Student: The target is bacterial L-fucose mutarotase: MLKNIPKNISPALLKILCEMGHGDEIVIGDGNFPGASLNNNVIRYDSSDICDILDSILYLFPLDEYVDSPVALMATGSEYIGSPDIWKSYEGILKKHKFSGKISKIDRFDFYNRAKQAFGIIATGEGKIYANIILKKGVVK

The starting design is a 63-residue minibinder: SPDLSPEEAADRKRRKEAVYDKAIREGRALRREWHRQGISAEERNRRDLAAFRRFLRAWEAQD

Here is the predicted structure of the unmutated complex.
């Protein structure tokens, strides 16, 4: 294993993260997310633990400091009471990585539209719903 | 320290947002072109950093 590279980051994922430029976005999709229908650049992550890959990515991936919200979640509909539990886990992971900005919640249509324009989509087997997340890349200084 | 009115602060924010949006749009177009040209990872990194420095100058000029 390479020093300082989390073990669950594949060479293919690492290549994508390196090739992204300032303001490019990557989507991490849950098991119900239709990544392949939205984007040609889909990377499989062979696990159900989306929190694990999010945490690993954030060791390498700078979040953009030139927008208010470099992190976006898919807003719940009226059918969902409260907040998805996994959102609390995301807040904890982001805080661990020193993120203090806003996490936006955008509607499903806008989320899909950003996914179509994203640099890539990470497809996971996550069984929790509303676990999809968009990250906007900053600059390594 | 200049204390901006709410209106002046909002205007500055709009100008910074415009600079950001232009830089991101142009950067994505350039990276697509560089991909077609097959430039090396090393050269791409140099160009990305130069583009970020140009963005930062334009962004800070709105202060």
């Amino acid at each position: 294993m390479l020093k300082n590279i989390p073990k669950n980051i594949s060479p293919a994922l690492l290549k994508i993260l390196c090739e992204m430029g300032h303001g490019d976005e990557i989507v991490i999709g849950d098991g119900n997310f239709p990544g392949a229908s939205l984007n040609n650049n889909v990377i499989r992550y062979d696990s159900s633990d989306i929190c694990d890959i999010l945490d690993s990515i954030l060791y390498l991936f700078p979040l953009d400091e030139y927008v208010d919200s470099p992190v976006a979640l898919m807003a719940t509909g009226s059918e969902y009471i409260g907040s998805p539990d996994i959102w609390k886990s995301y807040e904890g992971i982001l805080k661990k990585h020193k993120f203090s900005g806003k996490i936006s919640k955008i509607d499903r249509f806008d989320f899909y539209n950003r996914a179509k324009q994203a640099f890539g989509i990470i497809a996971t087997g996550e069984g929790k719903i509303y676990a999809n997340i968009i990250l906007k890349k900053g600059v390594v200084k | 320290s200049p204390d901006l009115s709410p209106e002046e602060a909002a205007d500055r924010k709009r100008r910074k947002e415009a600079v950001y949006d232009k830089a991101i749009r142009e950067g994505r177009a350039l990276r697509r072109e560089w991909h077609r040209q097959g430039i090396s990872a090393e050269e791409r990194n140099r160009r990305d950093l130069a583009a970020f420095r140009r963005f930062l100058r334009a962004w800070e000029a709105q202060d």

Where does it sit?

Tutor: Its two helices cover a largely acidic, loop-rich site: target residues Cys18 to Glu25, Asp64, Tyr66 to Asp68, Lys136 and Val139. Every structure and binding effect here is computed, not measured.

Student: Binder Arg44 rests against target Glu19, and Phe55 against target His22 and Tyr66. Could you tell me whether Arg44Ala with Phe55Tyr improves affinity?

Tutor: No, predicted affinity drops sharply, and no reliable binding mode emerges. Trimming the arginine or adding a ring hydroxyl may disturb packing.

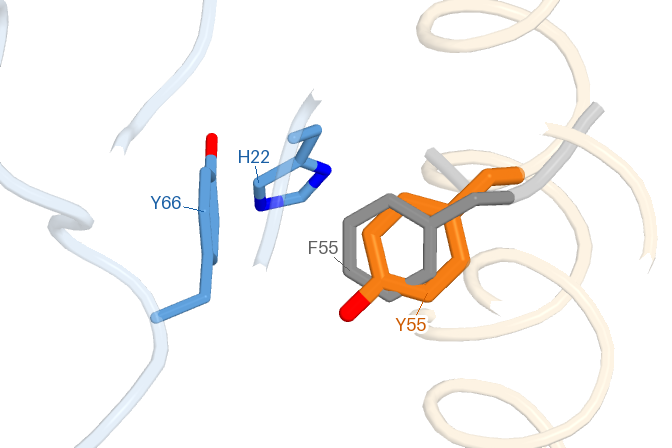
Phe55Tyr beside target His22 and Tyr66, with the old side chain gray, the new one orange and target residues blue. Dashes in these pictures mark polar contacts in a single prediction; the discussion ignores those that don't recur across predictions.

Student: Binder Lys13 forms a salt bridge with target Asp68, and Leu56 touches target Tyr66. What's the verdict on Lys13Leu with Leu56Met?

Tutor: Unfavorable: much weaker predicted binding, with no dependable placement. The lost charge or the more flexible methionine could be responsible.

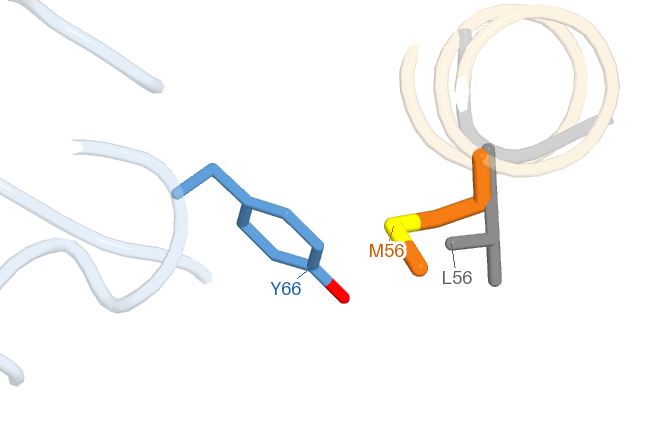
Leu56Met overlaid on the earlier pose, near target Tyr66.

Student: Binder Arg28 and Arg31 both pair with target Asp24. Is Arg28Met with Arg31Ala, plus Lys13Ser at the Asp68 contact, likely to gain or lose affinity?

Tutor: Likely to lose a great deal, and its position is uncertain. Removing these positive charges probably leaves the target's aspartates without partners.

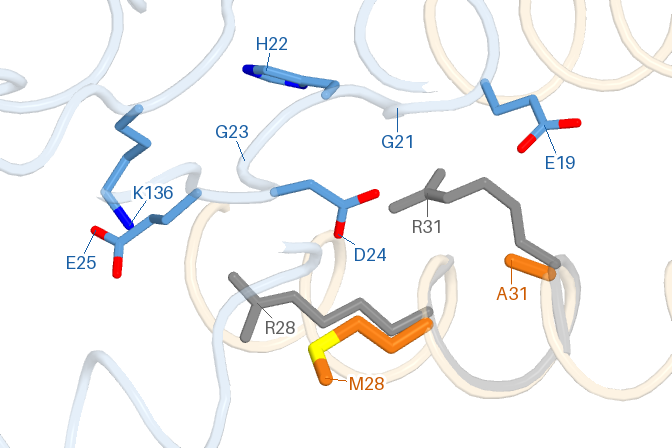
Arg28Met and Arg31Ala overlaid on the earlier pose, around target Gly21, Gly23 and Asp24.

Student: Binder Tyr20 hydrogen-bonds to target Asp64 and lies against Tyr66 and Val67; binder Trp59 also meets Tyr66. What do you expect from Tyr20Asn with Trp59Tyr?

Tutor: Probably greatly diminished binding, without a convincing complex. Asparagine may be too short to replace the ring, though neither mutation is tested alone.

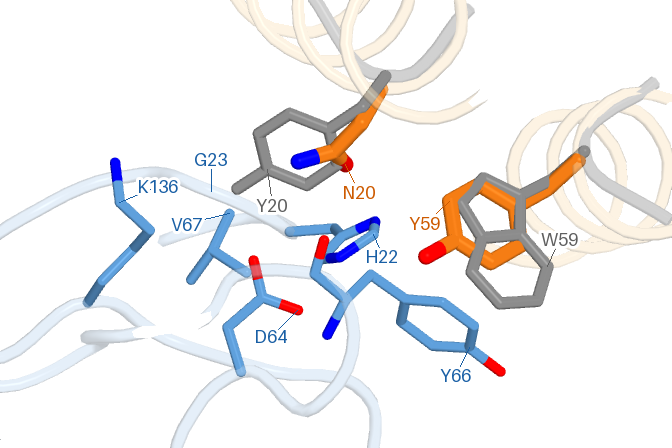
Tyr20Asn and Trp59Tyr overlaid on the earlier pose, near target Asp64, Tyr66 and Val67.

Student: Binder Phe52 contacts target His22, Tyr66 and Val139, sharing Tyr66 with binder Tyr20 and Phe55. Do Tyr20Arg, Phe52His and Phe55Tyr together leave affinity intact?

Tutor: No, computed affinity falls steeply, leaving the contacts unclear. All three raise polarity, which may spoil the aromatic cluster.

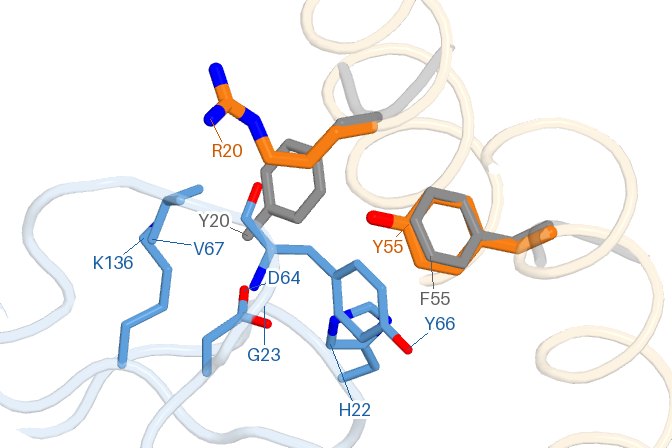
Tyr20Arg and Phe55Tyr overlaid on the earlier pose, near target His22, Asp64 and Tyr66.

Student: Binder Ile24 covers target His22 and Gly23, Trp59 meets target Tyr66, and Glu60 has no steady partner. Would Ile24Pro, Trp59Tyr and Glu60Ala tighten or loosen the grip?

Tutor: Loosen it greatly, in the prediction, with no settled pose. I suspect proline, which lacks the backbone hydrogen that the first helix needs.

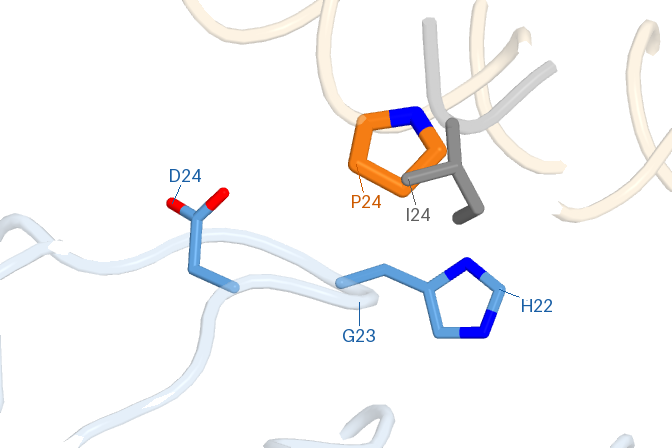
Ile24Pro beside target His22, Gly23 and Asp24.

Student: Binder Tyr20 bonds to target Asp64, while Arg28 holds target Asp24 and the Gly23 backbone. Does Tyr20Leu with Arg28Lys improve affinity?

Tutor: No, modelled affinity drops heavily, and the mutant cannot be placed reliably. Lysine keeps the charge, so arginine's hydrogen-bonding geometry, the tyrosine, or both seem to matter.

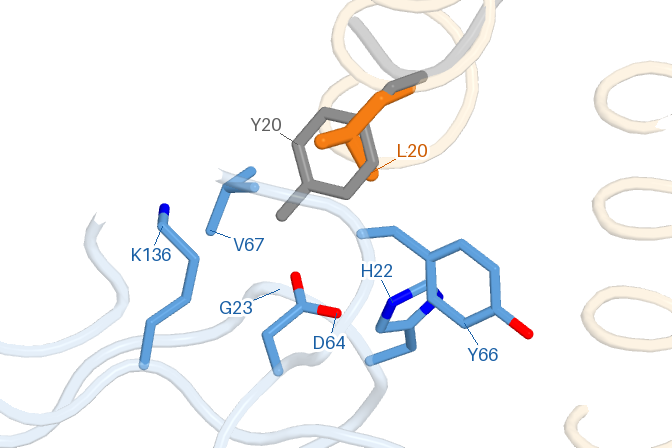
Tyr20Leu overlaid on the earlier pose, near target Asp64, Tyr66 and Val67.

Student: Binder Ser5, in a loop, and Ala41 and Asp48, on the second helix, lack steady target contacts. What's the verdict on Ser5Thr, Ala41Leu and Asp48Asn?

Tutor: Favorable: stronger predicted binding, so this mutant replaces the start as the running best. Leu41 reaches target Cys18 and Glu19, Asn48 grazes target Glu19 to Gly21, and Thr5 remains unengaged. Binder Tyr20 adds packing against target His22, and Arg31 against target Asp24, while Lys13 loses its salt bridge. Extra nonpolar contact and less negative charge near Glu19 may both help.

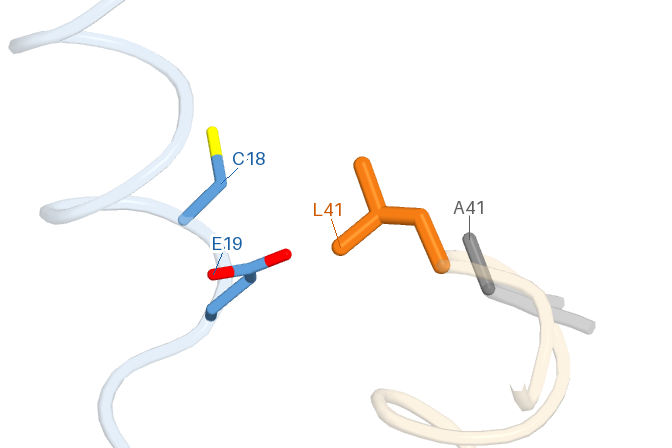
Ala41Leu beside target Cys18 and Glu19.

Student: Binder Arg28 and Arg31 hold target Asp24 and the neighboring backbone, and Phe52 meets target His22, Tyr66 and Val139. Would Arg28Tyr, Arg31Asn and Phe52Leu gain or lose affinity?

Tutor: They are likely to lose much of it, with no trustworthy arrangement. Giving up both salt bridges and a ring plausibly weakens each helix's hold.

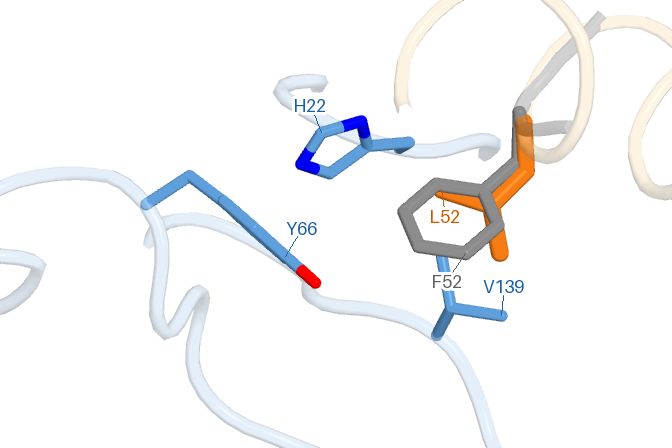
Phe52Leu overlaid on the earlier pose, near target His22, Tyr66 and Val139.

Student: Binder Leu41 touches target Cys18 and Glu19, and Phe55 touches target His22 and Tyr66. What is the expected outcome of Leu41Glu with Phe55Met?

Tutor: Probably much diminished binding, with the docking unresolved. Glutamate may repel Glu19, and methionine lacks a flat face for the target's rings.

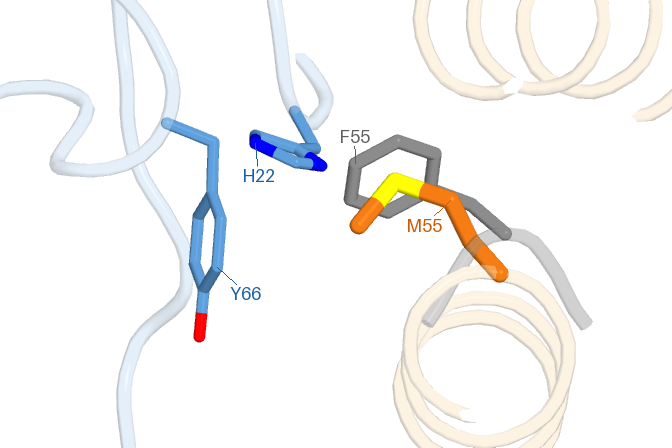
Phe55Met beside target His22 and Tyr66.

Student: Binder Phe55 and Trp59 both lean on target Tyr66. Does Phe55Leu with Trp59Phe leave affinity intact?

Tutor: No, predicted affinity plunges, and no clear pose remains. Both replacements are hydrophobic but smaller, suggesting that size and shape matter here.

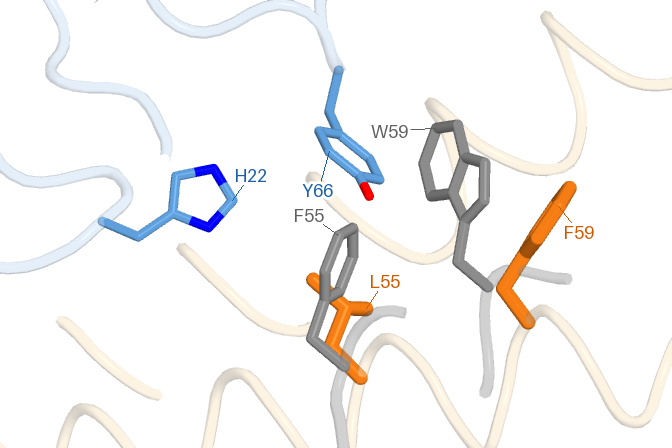
Phe55Leu and Trp59Phe beside target His22 and Tyr66.

Student: Binder Tyr20 and Phe52 both contact target His22 and Tyr66, and Tyr20 bonds to target Asp64. Would Tyr20Arg with Phe52Tyr tighten or loosen the grip?

Tutor: Loosen it a lot, as modelled. Arg20 hydrogen-bonds to the Tyr66 backbone, Tyr52 also bonds to Tyr66, and binder Arg28 gains a salt bridge with target Glu25. But both new residues leave His22, the Asp64 bond disappears, and binder Ile24 and Leu56 lose packing. The new polar contacts apparently cannot compensate.

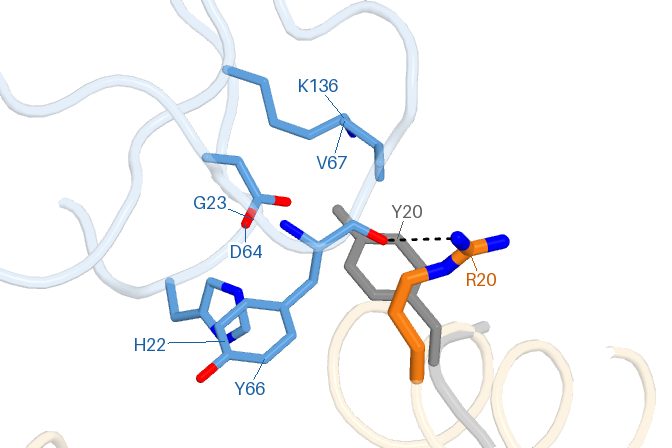
Tyr20Arg among target His22, Asp64, Tyr66 and Val67.

Student: Binder Arg28 holds target Gly23 and Asp24 but sits near the target's positive Lys136; Phe55 meets target His22 and Tyr66. Could you tell me whether Arg28Gln with Phe55Lys improves affinity?

Tutor: No, predicted affinity drops. Gln28 hydrogen-bonds to Asp24, while Lys55 finds no steady partner. Binder Lys13 regains target Asp68 and binder Leu49 reaches target Val139, but losing the arginine's salt bridge and packing elsewhere probably costs more.

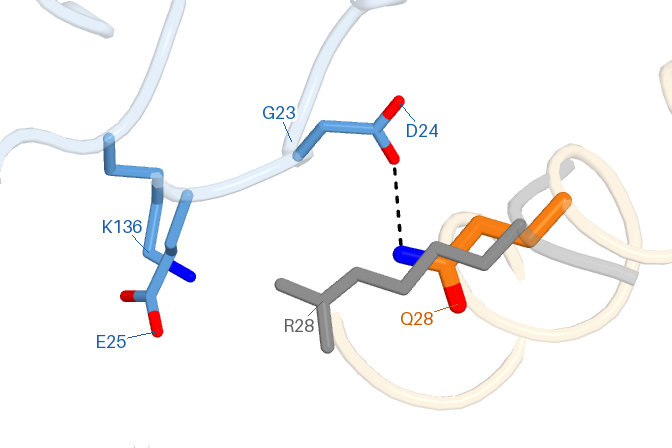
Arg28Gln near target Gly23, Asp24, Glu25 and Lys136.

Student: Binder Arg44 bonds to the target's Glu19 backbone, Asn48 skims the same stretch, and Phe55 meets target His22 and Tyr66. How do you assess Arg44Ile, Asn48Phe and Phe55Tyr?

Tutor: Likely a large loss of affinity, with no credible placement. Phe48 might crowd the target, although Phe55Tyr also appears in earlier weakened mutants.

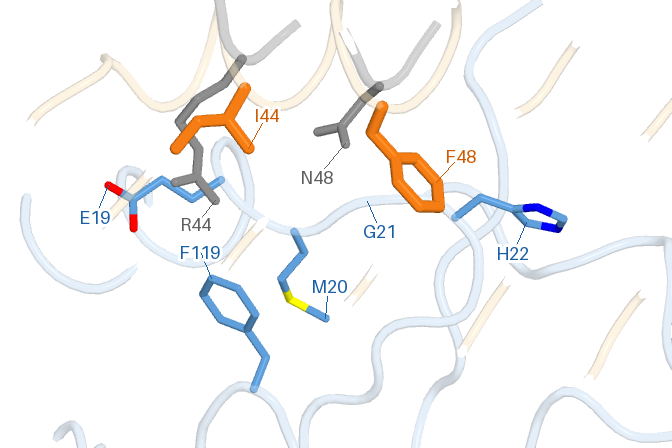
Arg44Ile and Asn48Phe overlaid on the earlier pose, near target Glu19, Met20 and Gly21.

Student: Besides pairing with target Asp24, binder Arg28 and Arg31 bond to the target backbone at Gly23 and His22, respectively. What do you expect from Arg28Met with Arg31Tyr?

Tutor: Probably far weaker binding, with uncertain geometry. Only the arginines change, which suggests that neutral bulk cannot replace this charged pair.

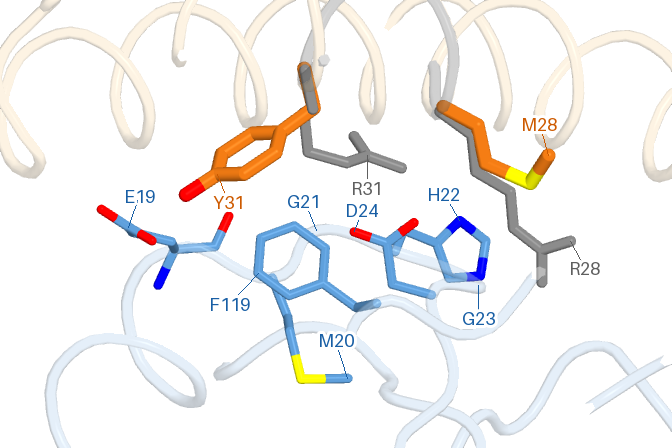
Arg31Tyr and Arg28Met overlaid on the earlier pose, around target His22, Gly23 and Asp24.

Student: With binder Arg28 on target Gly23 and Asp24, and Phe55 on target His22 and Tyr66, does Arg28Ala with Phe55Leu leave affinity intact?

Tutor: No, computed affinity falls a long way. Ala28 only brushes Asp24, and Leu55 scarcely reaches His22. Both seem too short, and binder Lys13 regaining target Asp68 doesn't make up for it.

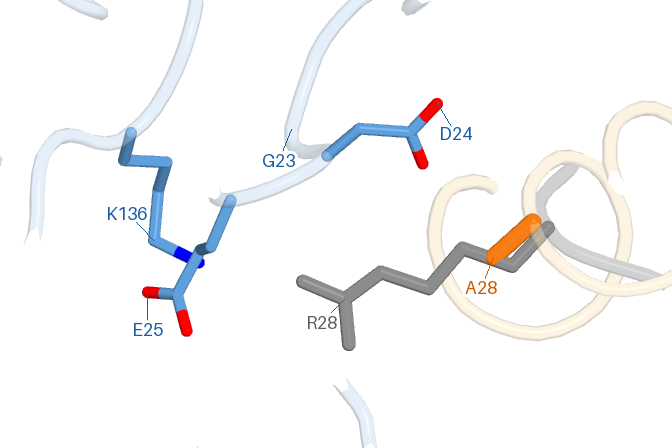
Arg28Ala near target Gly23, Asp24, Glu25 and Lys136.

Student: Binder Asn45 grazes target Cys18, and Trp59 rests on target Tyr66. Would Asn45Gln with Trp59Tyr tighten or loosen the grip?

Tutor: Tighten it, according to the prediction, making this the running best. Gln45 and Tyr59 keep the same partners, while the hydrogen bond to the target's Glu19 backbone passes from binder Arg44 to Asn48. These contacts don't clearly explain the gain. It does suggest that the earlier Trp59Tyr mutants suffer from their other mutations.

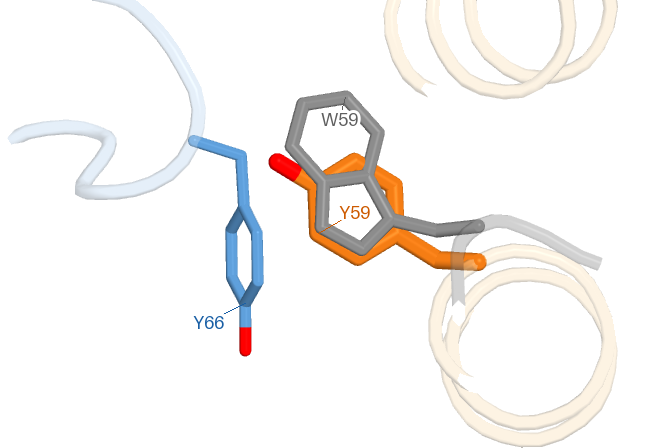
Trp59Tyr beside target Tyr66.

Student: Which design is best overall?

Tutor: The one carrying Ser5Thr, Ala41Leu, Asn45Gln, Asp48Asn and Trp59Tyr, with a confidently modelled interface and far better predicted binding than the start: SPDLTPEEAADRKRRKEAVYDKAIREGRALRREWHRQGISLEERQRRNLAAFRRFLRAYEAQD

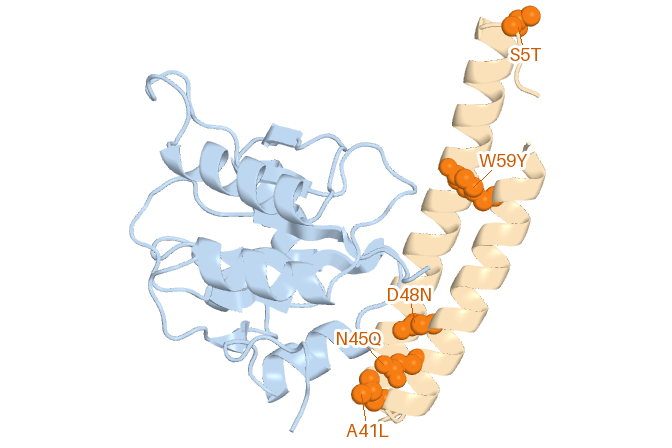
The final complex, with the target pale blue, the binder pale orange and side chains that differ from the start as orange spheres.

Student: What does this target want from a binder?

Tutor: The predictions favor an aromatic and nonpolar cluster around target His22 and Tyr66: binder Tyr20, which also bonds to target Asp64, with Ile24, Phe52, Phe55, Leu56 and a ring such as tyrosine at 59. They favor arginines at binder positions 28 and 31 for target Asp24 and the adjacent backbone. Near target Cys18 and Glu19, they favor binder leucine at 41 and a neutral amide at 48, whereas the salt bridge from binder Lys13 appears dispensable.

Because the mutations come in groups, individual roles remain inferences. Still, the predictions argue against replacing those arginines, shrinking the rings at 20, 52 and 55 or making them more polar, putting proline in the first helix, or placing an acid beside target Glu19.